# Minibinder substitutions against a PD1-like motif protein

The target is a predicted DNA-binding protein with a PD1-like DNA-binding motif, possibly a single domain of it.

Target sequence: MFASQVVVGRTFVAVLEPGDDVLDSLAGVCARFGVDNAYIPVFLGAFAEITVIGAEHPPPDEDEPLQTSVVVRNCEGLGSGTVARGPEGPLVHLHVTVGAKGDSARATAGHVLAGTVQYPTEVIITEIVSPVLSRRPNDRARGLATLTFDAS

Starting binder: MTLEELEAEVERYERLLKALGEREARIAKKTVKQWREAGLFDDPEKYDEALKQLKILFNYLAGGGR

Folding the sequences together gives this model.
Amino acid sequence: MFASQVVVGRTFVAVLEPGDDVLDSLAGVCARFGVDNAYIPVFLGAFAEITVIGAEHPPPDEDEPLQTSVVVRNCEGLGSGTVARGPEGPLVHLHVTVGAKGDSARATAGHVLAGTVQYPTEVIITEIVSPVLSRRPNDRARGLATLTFDAS
Amino acid sequence: MTLEELEAEVERYERLLKALGEREARIAKKTVKQWREAGLFDDPEKYDEALKQLKILFNYLAGGGR
């Protein structure tokens, strides 16, 4: 385990509109305000489509491509995320819990790979001034790029 | 979108993934090669789908594949 106290900066509100790409729009909000590092405490809306990681176990080979994904259509729900500094801009890491309309007692949760907004989606983003958050390969995570920062 | 625009996006995402790590670069190169062999880049009607798959691959690898 490693941890650091954060210093937060500005807080922004955004609305994603029908047809907007979820991850591109979240990265775009950050880029518009010059934000490389953030967290997303509020993310709630309705989606034409949300794709999450569907793998039931770690891949048998670390070089194995994406094995499965789950697509939920005509759904709504909530999520949260982190934003790390990437080589060409902010890297958004978002998890959601969403339920398909007409099956609202059941939900699908996971790491968001793609999404398209159906109805206006409400977002709060809070800037993290320090430490700098990035993603680097992690041998303890089978070589996957994971959240990295200087611990205090 | 045009094929030139799609190929520019492929180059951009391959560069981003290589900056994250050599594993990410190997998986990206292998996956894009498979898509080309499957004809995904041969049909302009499929270019938007190709870009969607490229973004999914990026978000999978950059997000730690969890």

All structures and binding changes here are computational predictions, not measurements.

## I to A at 27, K to H at 52

With I to A at position 27 and K to H at position 52, predicted binding is unchanged from the starting design, the first incumbent. The binder largely loses its packing on target D63 and gives up its salt bridge to target E49, so neither contact appears essential.

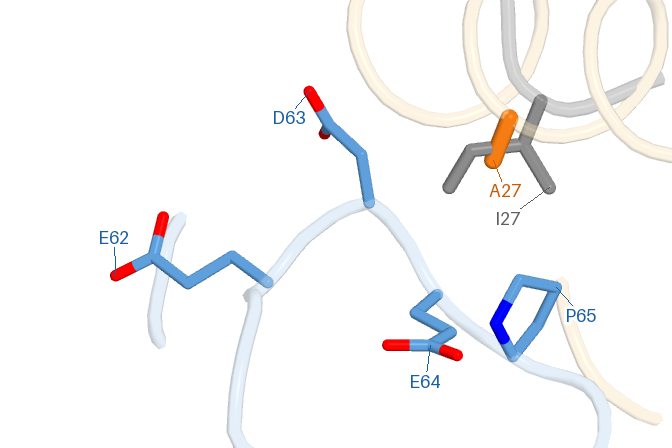
I to A at position 27 near target E62, D63, E64 and P65, with the old side chain gray, the new one orange and target residues blue. Dashes in these pictures mark polar contacts in a single prediction; some don't hold up in repeat predictions, and the text doesn't count them.

## A to S at 19

With A to S at position 19, affinity probably stays level with the incumbent. Either small side chain rests on target P87 from the first helix.

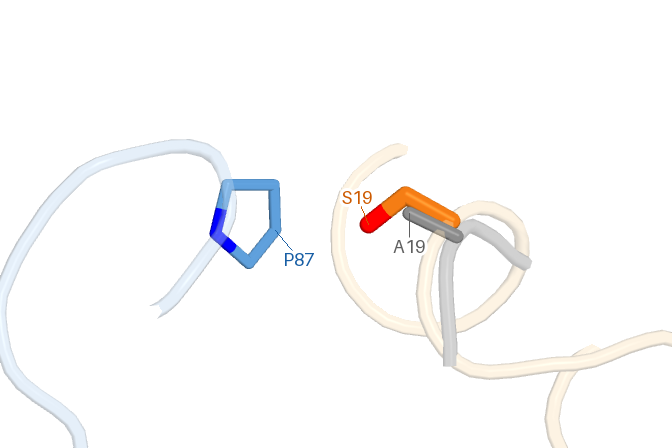
A to S at position 19, beside target P87.

## G to V at 65

G to V at position 65 presumably leaves binding on par with the incumbent. Valine lets the binder's tail pack on target I53, which glycine only grazes, to no evident benefit.

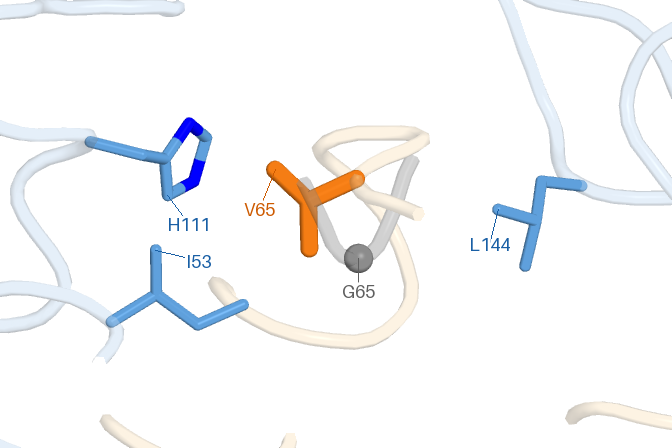
G to V at position 65, with target I53, H111 and L144.

## L to M at 16, I to M at 56

L to M at position 16 and I to M at position 56 are together predicted to enhance affinity. Binder M16 keeps leucine's contacts with target P87 and E88. Binder M56, in the third helix, retains target L113 and A114 and also reaches T51, while binder I27 gains target P65. A long, unbranched side chain may suit this strand surface, though neither substitution is tested alone. The pair becomes the incumbent.

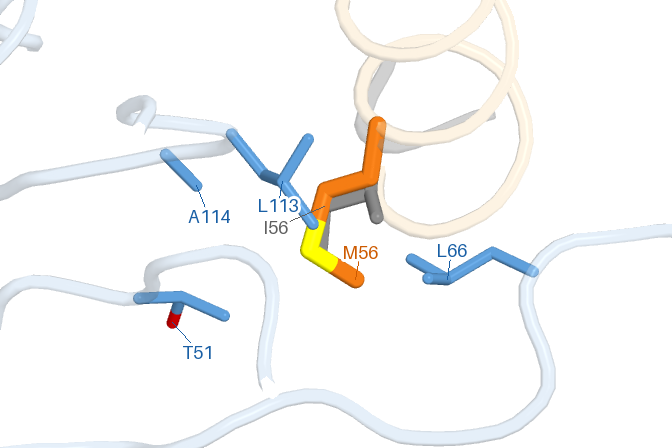
I to M at position 56, with target T51, L66, L113 and A114.

## L to Y at 20

The computed verdict on L to Y at position 20 is detrimental. Leucine has only glancing contacts, whereas tyrosine packs against target P87, L91, R135, P137 and A145. The added packing does not explain the decline, and the incumbent stays.

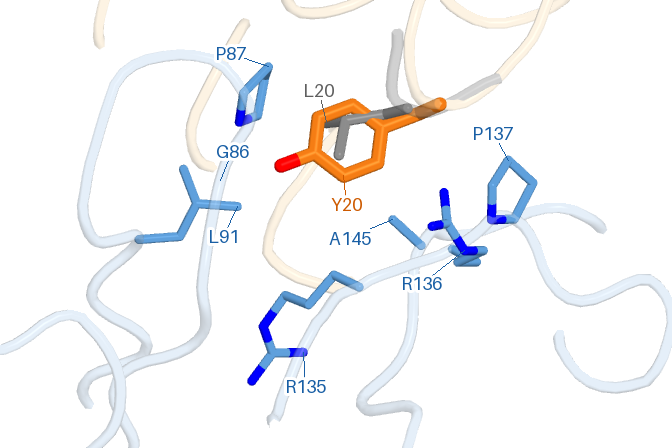
L to Y at position 20, with target P87, L91, R135, P137 and A145.

## F to Y at 58

F to Y at position 58 modifies the binder, and its predicted affinity holds steady. Either ring covers target L91. Binder L20 gains target P87 and binder A62 gains L91, without apparent advantage.

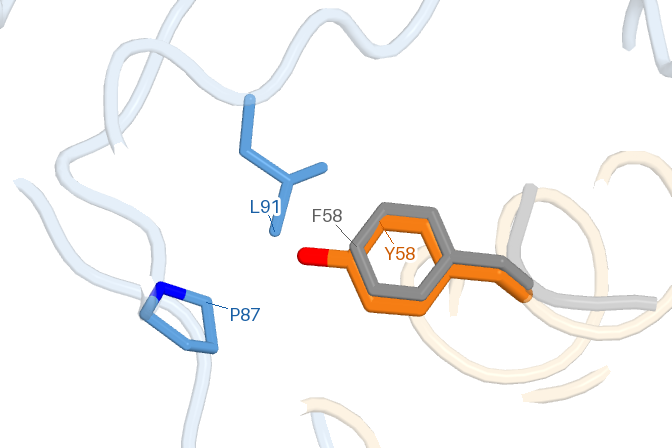
F to Y at position 58, beside target P87 and L91.

## L to F at 20, M to D at 56, F to L at 58

With L to F at position 20, M to D at position 56 and F to L at position 58, predicted binding is greatly weakened. No reliable bound arrangement emerges. Placing a charge against nonpolar target L113 and A114 is a plausible cause, but the substitutions cannot be separated.

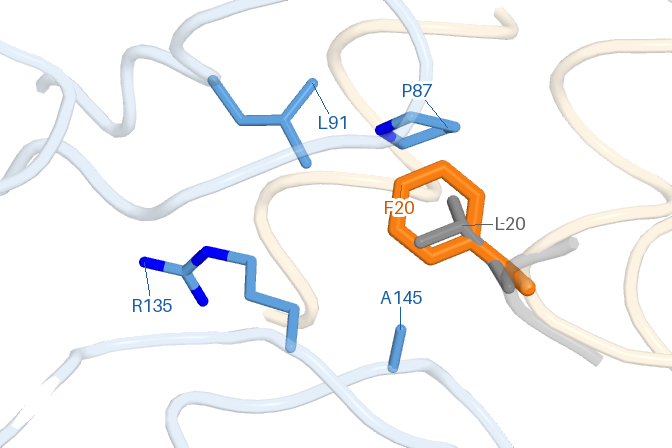
L to F at position 20, with target P87, L91, R135 and A145.

## L to Y at 20, T to A at 31, G to N at 63

With L to Y at position 20, T to A at position 31 and G to N at position 63, affinity probably rises above the incumbent. Binder Y20 packs on target P87, R135 and A145, and binder A31 settles against target P65. Where glycine hardly made contact, binder N63 lies against target L91, H93, H111 and R135, hydrogen bonding to R135 and the V92 backbone. Binder N59 also gains a bond to that backbone, while leaving target L23.

An amide can both donate and accept hydrogen bonds, which suits this partly polar site. Since tyrosine alone was unfavorable, the gain presumably needs one or both of its companions. All three are carried forward.

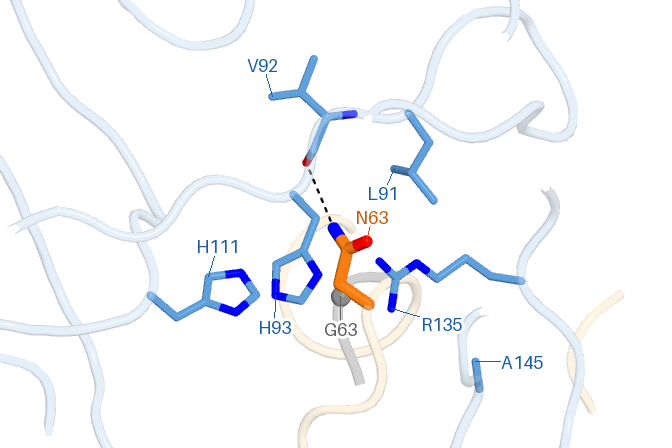
G to N at position 63, with target L91, V92, H93, H111 and R135.

## G to Y at 64

G to Y at position 64 presumably makes the binder inferior to the incumbent at binding. The backbone hydrogen bond to target A145 survives, and the ring adds packing on target L144. The cost may lie in losing glycine's freedom to turn just past the helix end.

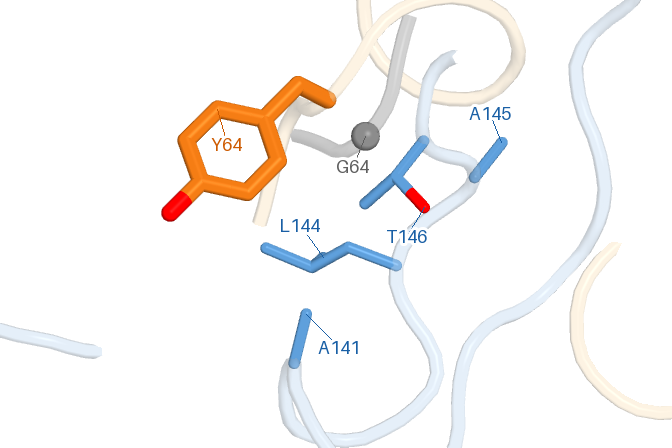
G to Y at position 64, with target A141, L144, A145 and T146.

## E to P at 24

E to P at position 24 is predicted to be affinity-enhancing. Glutamate only brushes target G143, while proline packs on target L144. Binder R23 also gains L144 as binder R66 leaves it, and binder Y20 gains target L91. Proline may both steady the start of the second helix and offer leucine a nonpolar partner. This variant becomes the incumbent.

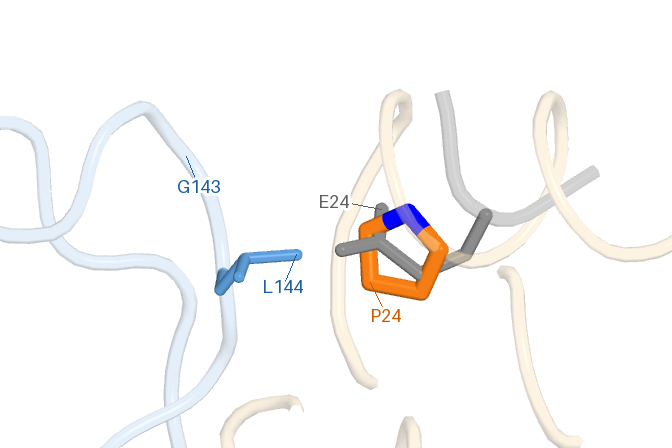
E to P at position 24, beside target G143 and L144.

## R to F at 23, L to F at 57, N to Y at 63

The computed verdict on R to F at position 23, L to F at position 57 and N to Y at position 63 is strongly detrimental. The complex cannot be modelled with confidence. In the incumbent, binder R23 forms a salt bridge with target D63, binder L57 packs on target P65 and L66, and binder N63 bonds to target V92 and R135. Rings may crowd these sites or forfeit their polar bonds.

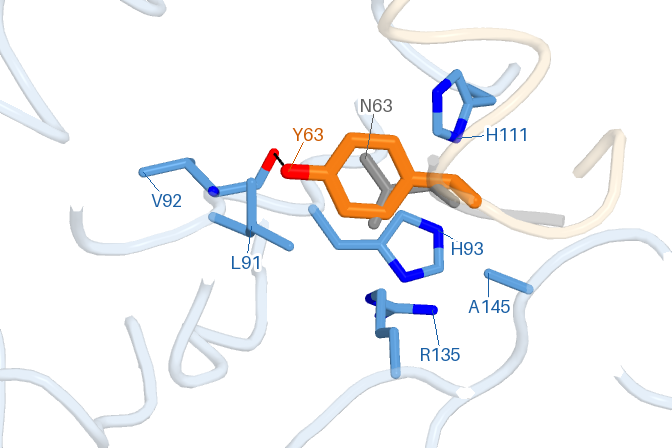
N to Y at position 63, with target L91, V92, H93, H111 and R135.

## Q to N at 53

Q to N at position 53 shortens a binder side chain, and expected affinity holds steady. Neither amide makes lasting contact with the target.

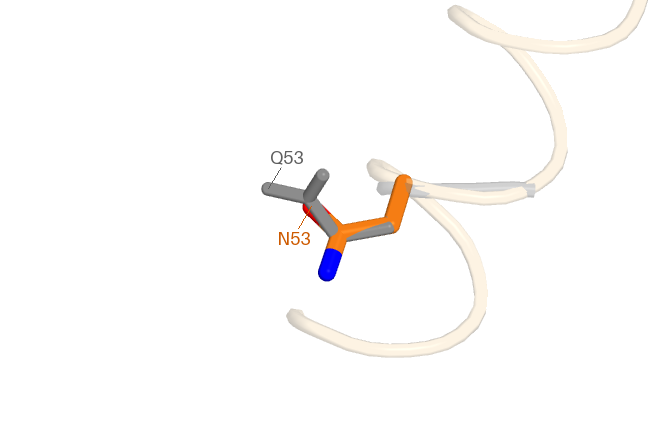
Q to N at position 53, with no target residue close enough to draw.

## K to Q at 30, A to E at 62

With K to Q at position 30 and A to E at position 62, modelled binding is much weaker than the incumbent's. The salt bridge from binder K30 to target E64 disappears, and binder positions 58, 62 and 63 all lose their packing on target L91. Glutamate may disrupt that nonpolar patch, though the lost charge pair could matter too.

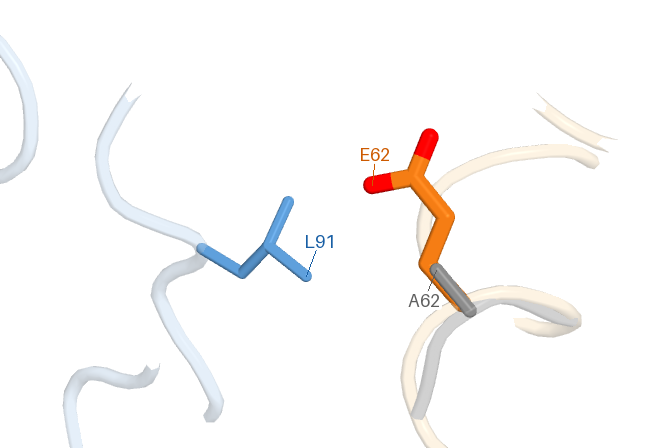
A to E at position 62, beside target L91.

## F to Y at 58, R to E at 66

With F to Y at position 58 and R to E at position 66, affinity probably stays level. Binder Y58 only skims target L91. Binder E66 keeps the backbone hydrogen bond to target H111 and adds packing on target P59.

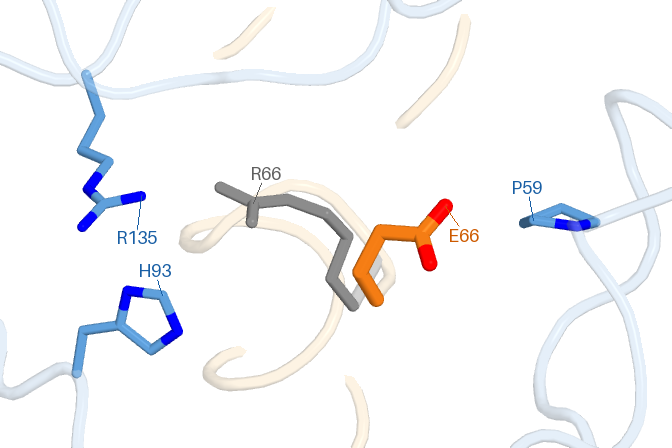
R to E at position 66, with target P59, H93 and R135.

## L to K at 40, F to Y at 58

L to K at position 40 and F to Y at position 58 presumably leave binding on par with the incumbent. Binder loop position 40 has no stable target contact either way, and tyrosine takes over the packing on target L91.

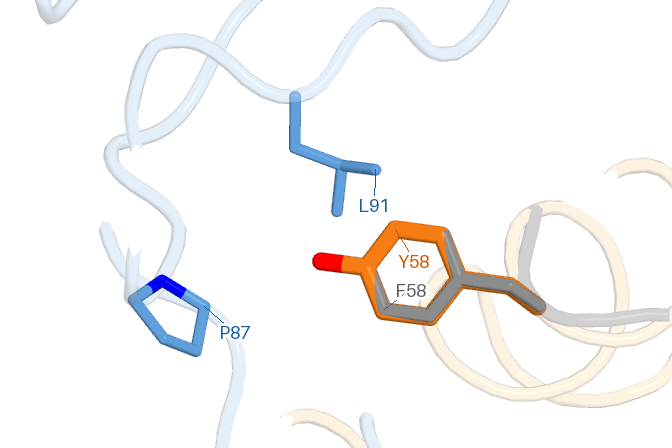
F to Y at position 58, with target P87 and L91.

## R to E at 66

Alone, R to E at position 66 is predicted to be affinity-neutral. Binder R12 and Y60 lose packing on target E88 and L113, respectively. The bond to target H111 persists and uses the binder's backbone, which may explain why charge reversal is tolerated.

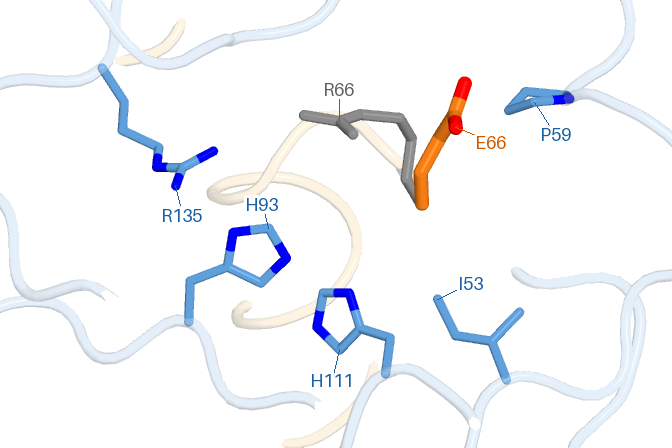
R to E at position 66, with target I53, P59, H93, H111 and R135.

## L to K at 40, L to Y at 51, F to Y at 58

The computed verdict on L to K at position 40, L to Y at position 51 and F to Y at position 58 is inconsequential. The first two have no lasting target contacts, and binder Y58 lightly touches target P87 and L91.

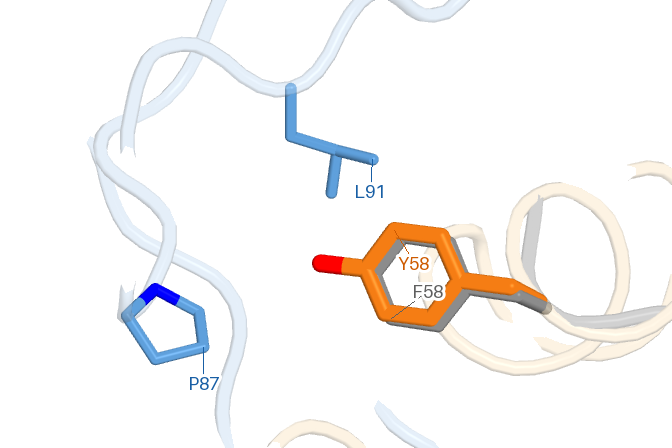
F to Y at position 58, near target P87 and L91.

## L to W at 61, N to D at 63

L to W at position 61 and N to D at position 63 modify the binder, and its predicted affinity falls. Binder W61 gains packing on target G143 and L144 and a backbone bond to A145. Binder D63 forms a salt bridge with target R135 but, lacking an amide donor, loses the bond to the target V92 backbone. Binder Y20 also leaves target L91 and R135. Either the lost bond or the bulky ring could be responsible.

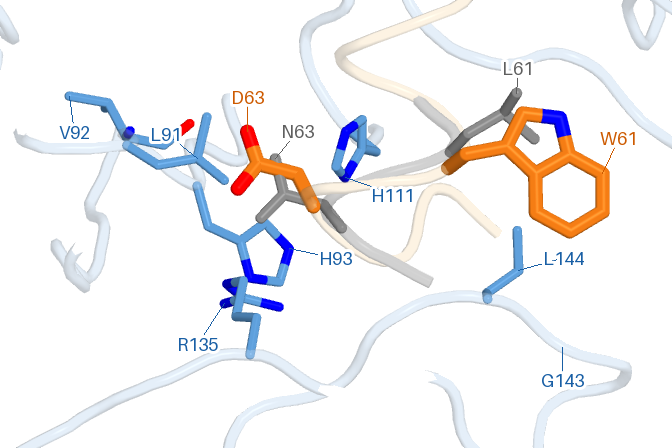
L to W at position 61 and N to D at position 63, with target L91, V92, H93, R135, G143 and L144.

## R to H at 23, N to L at 59, Y to T at 60

With R to H at position 23, N to L at position 59 and Y to T at position 60, predicted binding is sharply weakened. Binder H23 trades the salt bridge with target D63 for hydrogen bonds to D63 and the E62 backbone. Binder L59 packs on target L113 but loses asparagine's bonds to V92 and H111. Binder T60 scarcely reaches target I53, L66 and L113, which tyrosine covered. The losses probably compound.

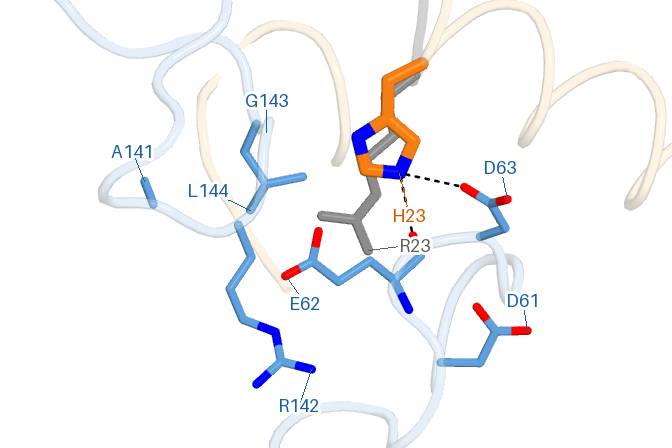
R to H at position 23, with target D61, E62, D63, R142 and L144.

## What the predictions favor

The best design is the incumbent established by E to P at position 24. It carries M16, Y20, P24, A31, M56 and N63, has a confidently modelled interface, and is predicted to bind far better than the start.

Final binder: MTLEELEAEVERYERMLKAYGERPARIAKKAVKQWREAGLFDDPEKYDEALKQLKMLFNYLANGGR

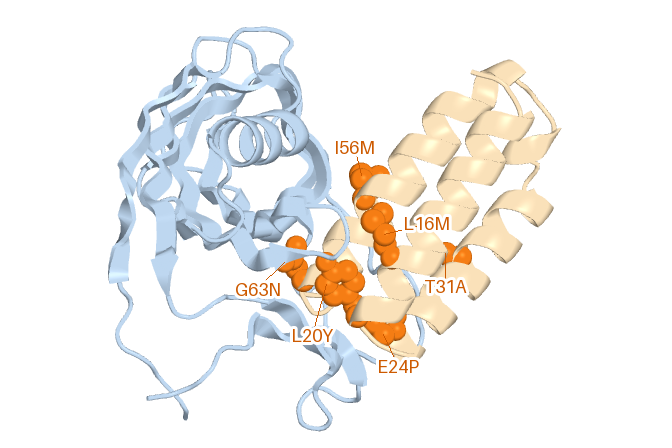
The final complex, with the target pale blue, the binder pale orange and side chains that differ from the start as orange spheres.

The predictions favor nonpolar packing around a polar center. Binder M56, L57 and Y60 cover the target surface formed by T51, I53, P65, L66 and L113. Target L91 is met by a ring at binder position 58, either F or Y, and a small A62. At the center, amides at binder positions 59 and 63 bond to target V92, H111 and R135.

Around these, the favored binder has P24 against target L144, M16 against P87, and positive side chains at positions 23 and 30 facing target D63 and E64. Much of this support comes from combined substitutions, and only P24 shows a gain in isolation. Binder positions 19, 40, 51, 53, 65 and 66 tolerate the changes tried.

The predictions argue against acids at binder positions 56 and 62, replacing the central amides, shrinking Y60 and adding bulk at G64, though only the last is tested alone. Extra packing is not enough by itself: binder Y20 is favored only in the company of A31 and N63.